The target was an HNH endonuclease family protein from Gammaproteobacteria.

Target sequence: MEHIFPQTPDDPYWCERFGHLNEQERRYLTHSLGNLLPLSRSKNSALQNDSFPQKVNNGTGVGYYNGSVSENEVAQNTDWTPNKILERGLELLRFMEHRWNIPLGDSEFKIRLLHADKFELKSN

Starting nanobody (VHH), numbered sequentially along the chain: EVQLVESGGGLVQPGGSLRLSCAASGFFFELYKMAWFRQAPGKEREFVAESAYDETPKYGASVVGRFTMSRDDSKNTVYLQMNSLRAEDTAVYYCAARRVVSSSTDYSYWGQGTLVTVSS

Predicted structure:
């Protein structure tokens, strides 16, 4: 399982976008549904903790741009931010609710399930 | 930085229709419950409608069946379709927002309002 915003976000790209959050908030986002992406072990090892543009296409033919449907959908984003993680999480929950007829409750329940109530986010 | 901007108010005859819009900026729209309130001269502010992400709107008793609220999360905008307008619907209409998950039911953000006048 790939963490798009990585568990060890050393690249300045990640600090610029997530550095205003505290450590607990970053951990919530790292493990959030909207930040998880199935990858092969070899591709996951190749992408590691790289910036999002490098994870999309590292310049050697490896990246989300030439992978699964889920990888290609993520690759359509030009940037990866806290808002994007929560937005994808809400979309995935809505998809699961309708596709599998699973009652996931009202908007408050979904927001709490993603820990999105713990964040002070601005508009995209 | 938070802004709520209402538009679409005007003069309309009884029985007519009008559509209000409220464009929101400065917050993550899906985490907020949006609402319409109105205030006629000399009266207290009255609840009209509210809607949260992916939920059916709720309405005040005086407007249920005549007004329809809708929400476009991709445009950070809410609408109020007002049908079968009556003279008593004359008021300044306000857009308001509050977090869905909150310890308070008070609305934190308010627009400037848009005037709706229903007159022959």
């Amino acid at each position: 399982m790939e963490h798009i915003f990585p568990q060890t976000p050393d690249d300045p790209y990640w600090c610029e976008r997530f550095g205003h959050l505290n450590e607990q908030e970053r951990r919530y986002l790292t493990h959030s549904l909207g930040n998880l992406l199935p990858l092969s072990r070899s591709k996951n090892s190749a992408l590691q903790n790289d910036s999002f543009p490098q994870k999309v296409n590292n310049g050697t033919g490896v990246g989300y741009y030439n992978g699964s449907v889920s990888e290609n959908e993520v690759a359509q984003n030009t940037d990866w931010t806290p808002n994007k993680i929560l937005e994808r999480g809400l979309e995935l929950l809505r998809f699961m609710e309708h596709r599998w007829n699973i009652p996931l409750g009202d908007s408050e329940f979904k927001i709490r399930l993603l820990h999105a109530d713990k964040f002070e986010l601005k508009s995209n | 930085e938070v802004q709520l901007v209402e538009s679409g108010g005007g003069l309309v005859q009884p029985g007519g229709s009008l559509r209000l819009s409220c464009a929101a900026s400065g917050f993550f729209f899906e985490l907020y419950k949006m609402a319409w309130f109105r205030q006629a001269p000399g009266k207290e502010r009255e609840f009209v409608a509210e809607s949260a992400y992916d939920e059916t709107p709720k309405y005040g008793a005086s407007v249920v069946g005549r007004f329809t609220m809708s929400r476009d999360d991709s445009k950070n905008t809410v609408y109020l379709q007002m049908n079968s307008l009556r003279a008593e619907d004359t008021a300044v209409y306000y857009c308001a927002a509050r977090r869905v998950v909150s310890s308070s039911t008070d609305y934190s953000y308010w627009g400037q309002g848009t005037l709706v006048t229903v007159s022959s």

All structures and binding effects described here were predicted by computation rather than measured.

## Variant 1: Phe28 and Leu31

The CDR1 pair p.Phe28Thr/p.Leu31Val ranked lower than the starting nanobody, which remained the current lead. Both replacements reduced hydrophobic bulk, but neither design could be placed reliably on the target, so no contact explained the drop.

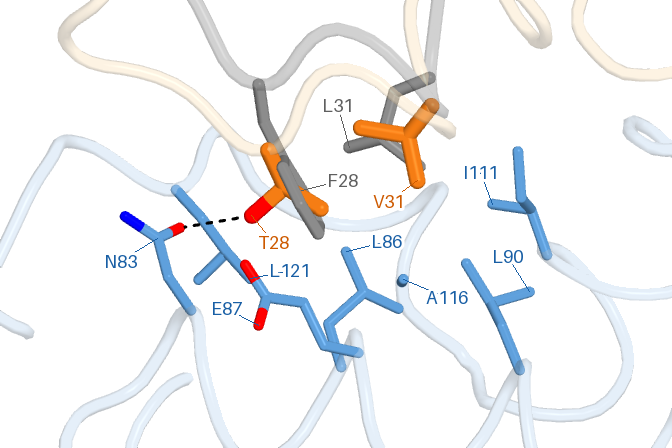
Replacements p.Phe28Thr/p.Leu31Val, with old side chains gray, new ones orange and target residues, including Asn83, Leu86 and Leu121, blue. In every panel, a dashed line is a polar contact in that particular model; the text goes by what most predictions agree on, which may be fewer bonds.

## Variant 2: Val100

In CDR3, p.Val100Ile left the ranking essentially unchanged and was not kept. Isoleucine preserved the branched, nonpolar character of valine while adding a carbon, and the binding mode stayed uncertain.

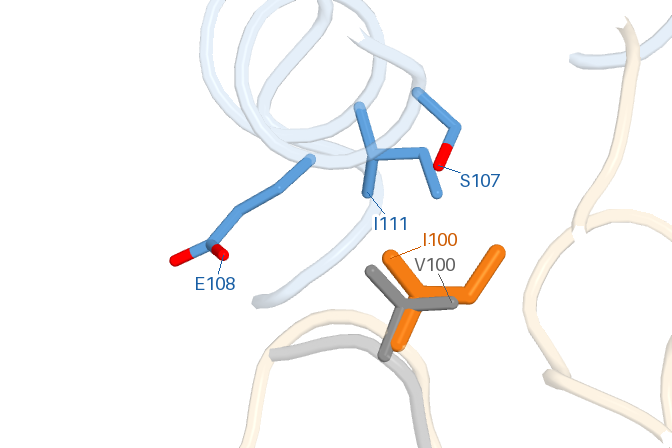
Replacement p.Val100Ile with target Ser107, Glu108 and Ile111.

## Variant 3: Leu31 and Arg99

The combination p.Leu31Ala/p.Arg99Tyr was expected to reduce affinity. It shortened a CDR1 side chain and exchanged a CDR3 positive charge for an aromatic ring. No dependable complex emerged, and the two effects could not be separated.

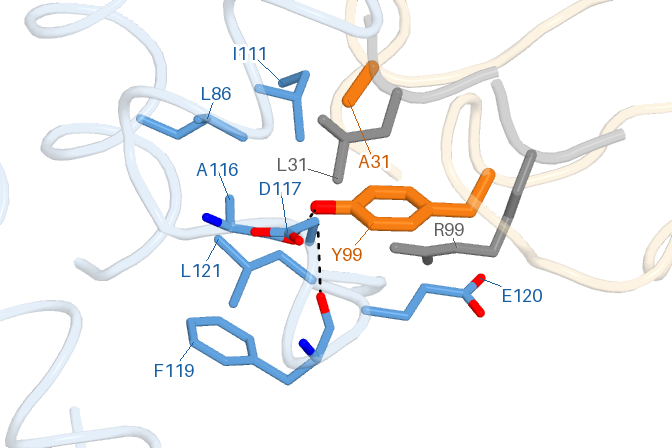
Replacements p.Leu31Ala/p.Arg99Tyr with target Leu86, Ile111, Asp117 and Glu120.

## Variant 4: Phe27

With p.Phe27Val, the design ranked below the current lead. A small branched group replaced a CDR1 ring, but without a trustworthy pose the cause was unclear.

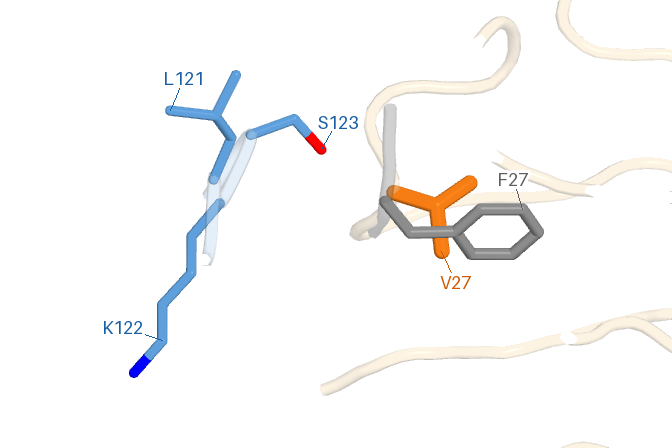
Replacement p.Phe27Val with target Leu121, Lys122 and Ser123.

## Variant 5: Leu31

Enlarging a CDR1 side chain through p.Leu31Phe also ranked lower. The interface remained undefined, although the result suggested that aromatic bulk alone did not help here in the starting sequence.

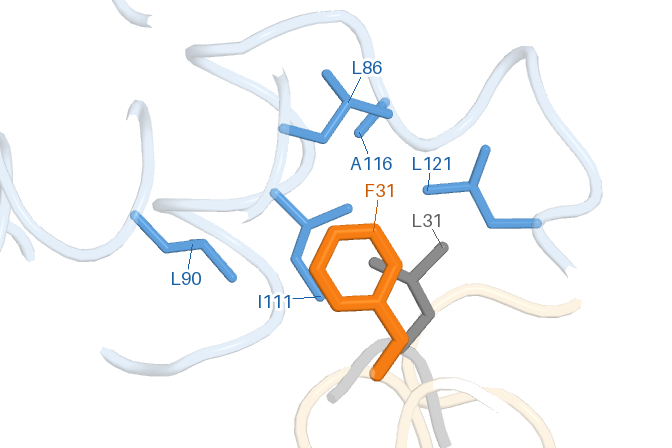
Replacement p.Leu31Phe with target Leu86, Leu90 and Ile111.

## Variant 6: Phe27

Reduced affinity was predicted for p.Phe27His. Histidine retained a flat ring but made it smaller and more polar. Like valine, it fared worse than phenylalanine, with no reliable contacts to show why.

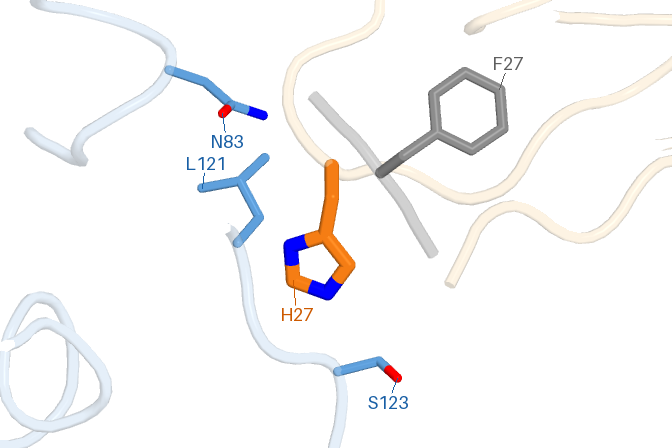
Replacement p.Phe27His with target Asn83, Leu121 and Ser123, the old binder overlaid on the new pose.

## Variant 7: Phe28

The replacement p.Phe28Asn ranked lower, leaving the starting sequence as the current lead. A small polar amide took the place of a hydrophobic ring, and the nanobody's placement was still unresolved.

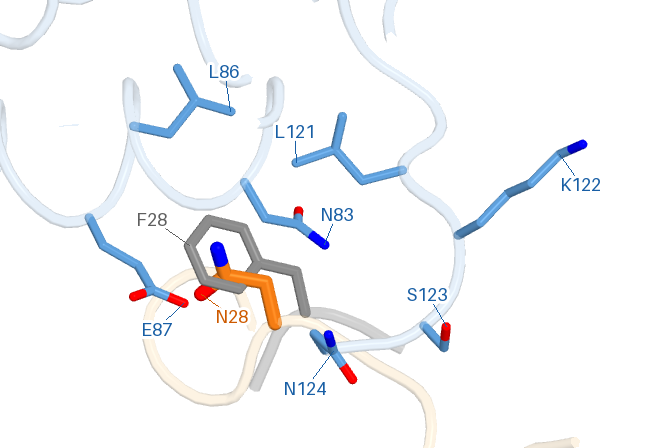
Replacement p.Phe28Asn with target Asn83, Leu86 and Leu121.

## Variant 8: Glu30

In CDR1, p.Glu30Val ranked higher and became the current lead. The model now gave a credible complex, with Val30 resting against target Leu86, Glu87 and Leu90. Glutamate had probably been a poor match for this helix, bringing negative charge toward both leucines and an acidic residue, whereas valine offered a compact nonpolar surface.

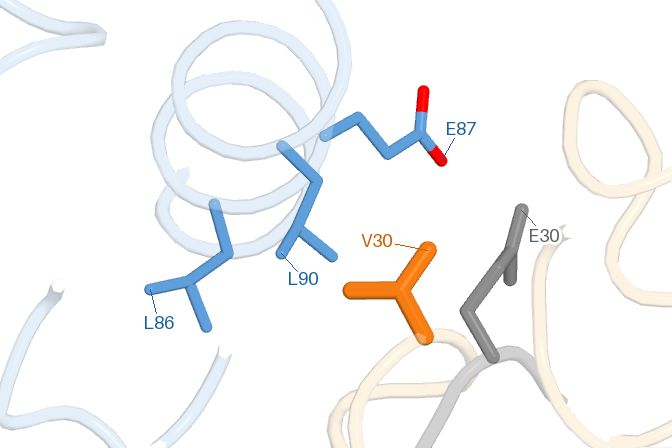
Replacement p.Glu30Val with target Leu86, Glu87 and Leu90.

## Variant 9: Ala52 and Val101

Together, p.Ala52Asn/p.Val101Arg were expected to reduce affinity. In the current lead, Ala52 of CDR2 only grazed target Ser107, while Val101 of CDR3 nestled against target Glu108, Ile111, Arg112 and Asp117. The variant had no well-defined pose. Despite the nearby acids, arginine may have been too long or been repelled by target Arg112, though Asn52 could also have contributed.

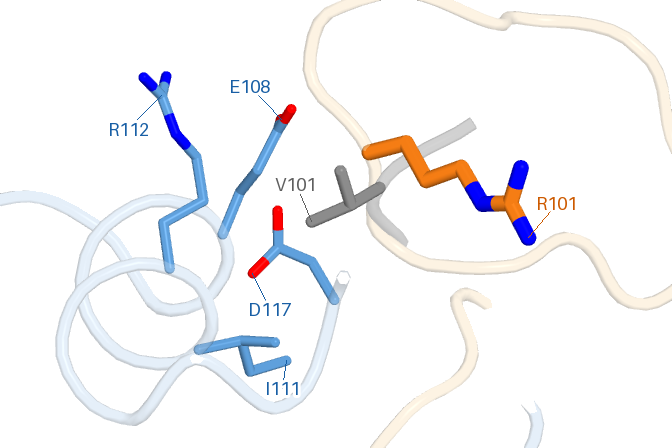
Replacement p.Val101Arg with target Glu108, Ile111, Arg112 and Asp117.

## Variant 10: Gly26 and Glu55

The pair p.Gly26Ile/p.Glu55Ser ranked about level with the current lead and was not carried forward. Gly26 in CDR1 had brushed target Leu121 and Ser123. Glu55 in CDR2 had hydrogen-bonded to the side chain and backbone of target Ser107, close to the like charge of target Asp106.

Neither new residue held a persistent contact, but binder Phe27 gained packing against target His20 and Pro82. That gain, along with relief of charge repulsion, may have offset the lost bonds.

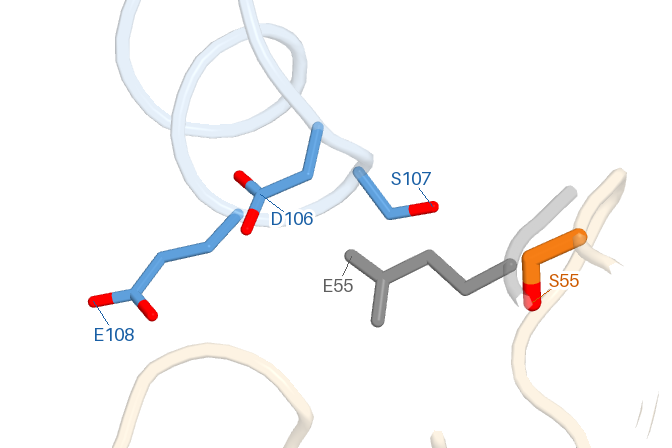
Replacement p.Glu55Ser with target Asp106, Ser107 and Glu108.

## Variant 11: Asp54 and Val100

A lower ranking followed p.Asp54Ser/p.Val100Trp. Asp54 in CDR2 had formed a salt bridge with target Arg94, and Val100 had lain against target Ser107, Glu108 and Ile111. Afterward, the nanobody could no longer be positioned with confidence. Crowding by the large indole ring, loss of the charge pair, or both could have been responsible.

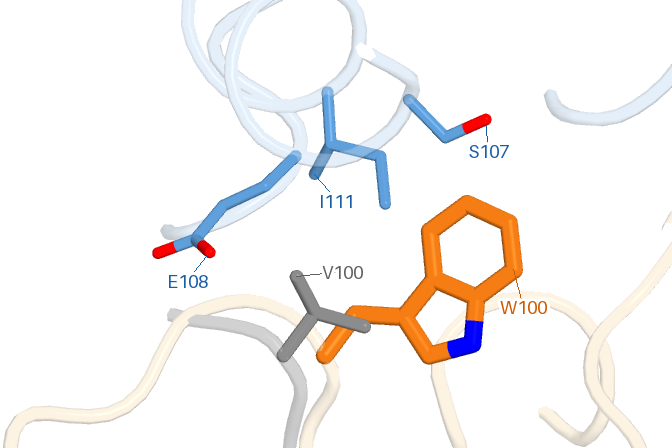
Replacement p.Val100Trp with target Ser107, Glu108 and Ile111.

## Variant 12: Val101

On its own, p.Val101Asn was expected to reduce affinity. Valine's packing against target Glu108, Ile111, Arg112 and Asp117 gave way to an uncertain pose. Charged residues also contain nonpolar carbon segments, and with Ile111 these probably formed a surface better suited to valine than to an amide needing hydrogen-bond partners.

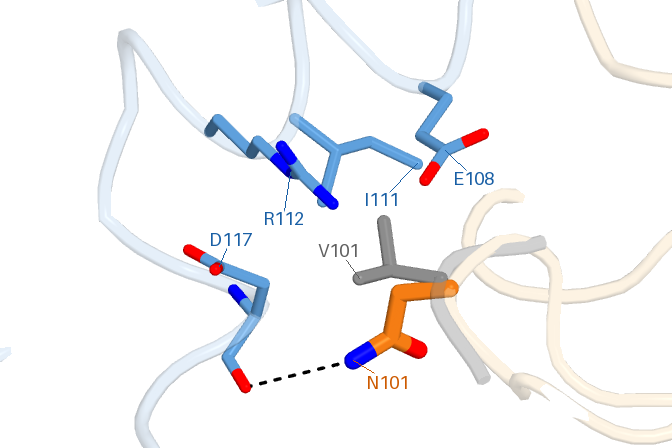
Replacement p.Val101Asn with target Glu108, Ile111, Arg112 and Asp117.

## Variant 13: Phe28

Predicted affinity hardly changed with p.Phe28Thr, and the current lead stayed. Phe28 had packed against target Pro82, Asn83, Leu86, Phe119 and Leu121, whereas threonine hydrogen-bonded to target Glu120. The polar contact may have compensated for the lost packing, so a ring did not appear essential in this background.

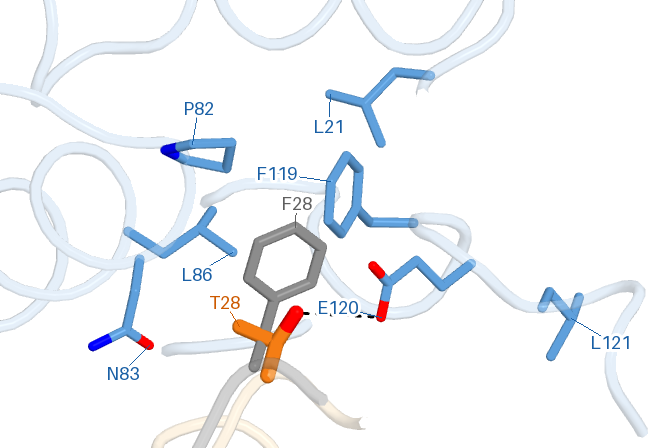
Replacement p.Phe28Thr with target Pro82, Leu86, Glu120 and Leu121.

## Variant 14: Phe28

The replacement p.Phe28Tyr was expected to enhance affinity and joined Val30 in the current lead. Tyrosine kept the ring contacts with target Pro82, Asn83 and Leu121, while trading Leu86 and Phe119 for Lys122 and Ser123. It also hydrogen-bonded to target His20 and the Lys122 backbone. Elsewhere, binder Arg99 gained a salt bridge with target Glu120. Combining ring packing with hydrogen bonding plausibly gave tyrosine its edge over phenylalanine and threonine.

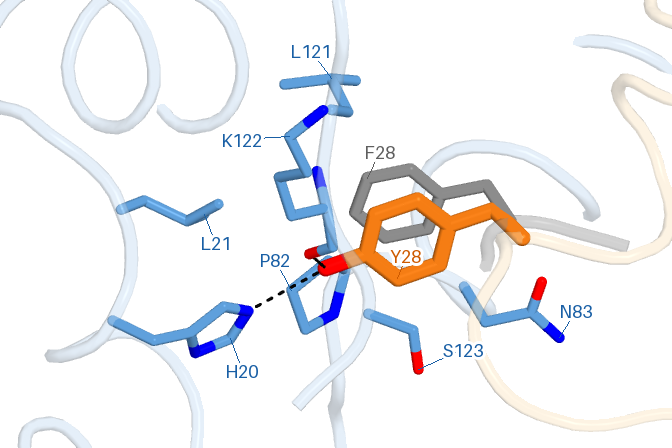
Replacement p.Phe28Tyr with target His20, Pro82, Asn83 and Lys122.

## Variant 15: Glu55

Shortening a CDR2 acid through p.Glu55Asp ranked higher, and the replacement was retained. Aspartate preserved the hydrogen bonds to target Ser107 and added packing against target Asp106, although their like charges stayed close.

Binder Arg99 exchanged its salt bridge for hydrogen bonds to the backbone of target Ala116, Phe119 and Glu120, while binder Val100 lost contact with Ser107. The benefit may therefore have come from a resettling of the loops rather than from any easing of repulsion.

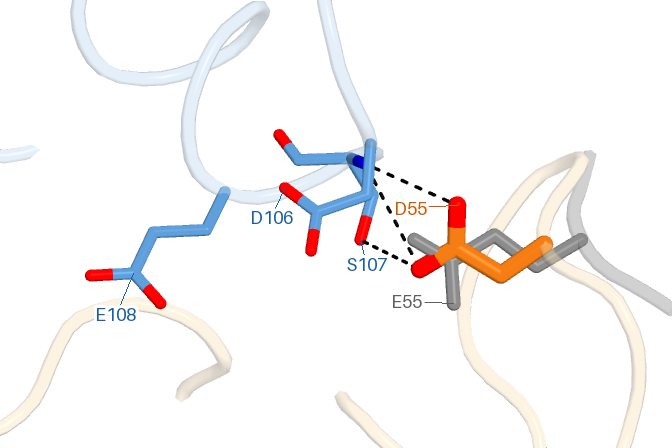
Replacement p.Glu55Asp with target Asp106, Ser107 and Glu108.

## Variant 16: Leu31 and Asp54

Enhanced affinity was predicted for p.Leu31Tyr/p.Asp54Gly, and both replacements entered the current lead. Leu31 had touched target Leu86 and Ile111. Tyr31 instead lay against target Pro82, Leu86 and Leu121 and hydrogen-bonded to the target's Tyr28. Gly54 gave up the salt bridge to target Arg94, keeping only a glancing contact.

Binder Val30 gained packing and a backbone hydrogen bond with target Asn83 but lost Leu90, and binder Tyr53 reached target Glu87. The binder's Tyr28 lost its bond to the target Lys122 backbone. The Tyr31 hydroxyl might explain the contrast with phenylalanine in variant 5, but the backgrounds differed and neither replacement was tested alone.

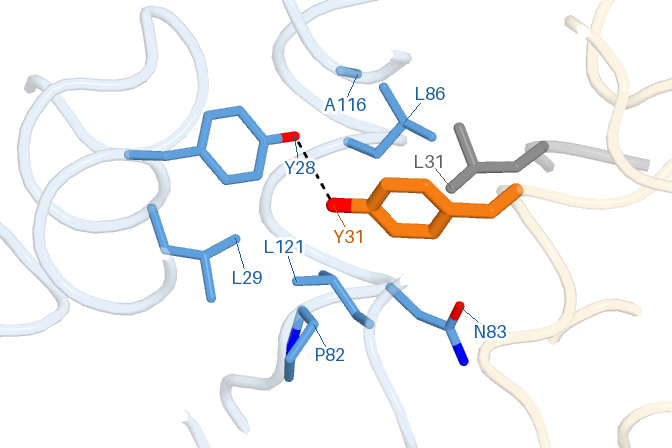
Replacement p.Leu31Tyr with target Tyr28, Pro82, Leu86 and Leu121.

## Variant 17: Thr56

In CDR2, p.Thr56Arg made no appreciable difference to the ranking and was not adopted. Neither residue engaged the target consistently, so the added positive charge apparently found no partner.

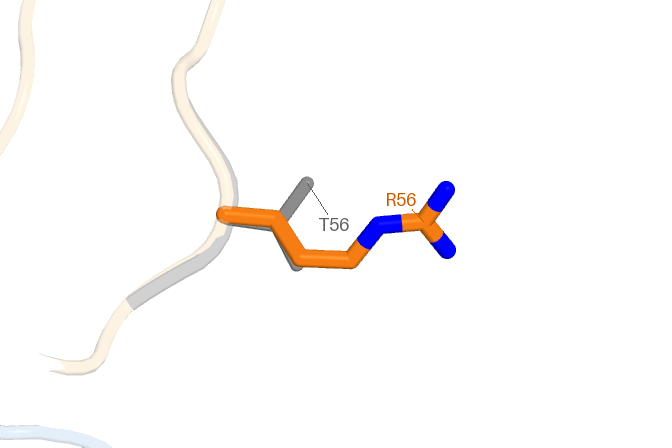
Replacement p.Thr56Arg, with no target residue near enough to draw.

## What the predictions favor

The best design carried p.Phe28Tyr/p.Glu30Val/p.Leu31Tyr/p.Asp54Gly/p.Glu55Asp. It ranked far higher than the start and had a confidently predicted interface.

Final sequence: EVQLVESGGGLVQPGGSLRLSCAASGFYFVYYKMAWFRQAPGKEREFVAESAYGDTPKYGASVVGRFTMSRDDSKNTVYLQMNSLRAEDTAVYYCAARRVVSSSTDYSYWGQGTLVTVSS

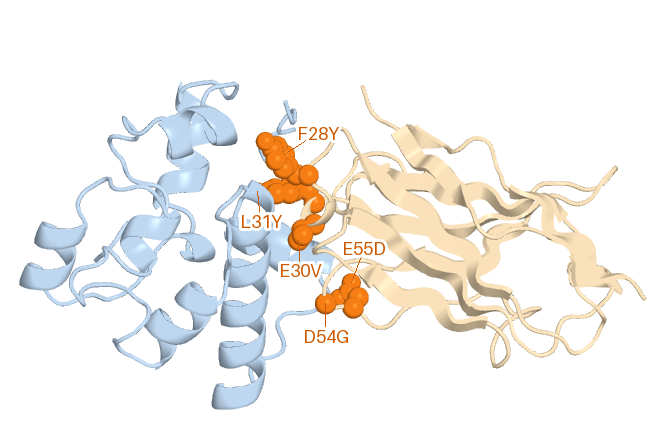
The final complex, with the target pale blue, the binder pale orange and side chains that differ from the start as orange spheres.

In CDR1, the predictions favored a compact nonpolar residue at position 30, against target Leu86 and Glu87, with the backbone of binder residues 29 and 30 bonding to target Asn83. Tyrosines at 28 and 31 combined packing around target Pro82 and Leu121 with hydrogen bonds, although Tyr31 was supported only together with Gly54.

In CDR2, the favored design placed Tyr53 against target Glu87, Leu90 and Glu91, hydrogen-bonding to the last, and a short acid at 55 bonded to target Ser107. It did without the salt bridge from position 54. In CDR3, Arg99 bonded to the backbone of target Asp117 and Phe119, while small branched hydrophobic residues at 100 and 101 covered target Glu108 and Ile111.

The predictions argued against glutamate at 30, asparagine at 101 and, in the starting background, valine or histidine at 27, asparagine at 28 and phenylalanine at 31. Tryptophan at 100, arginine at 101 and smaller residues at 31 also looked unfavorable, with less certainty because each appeared only alongside another replacement.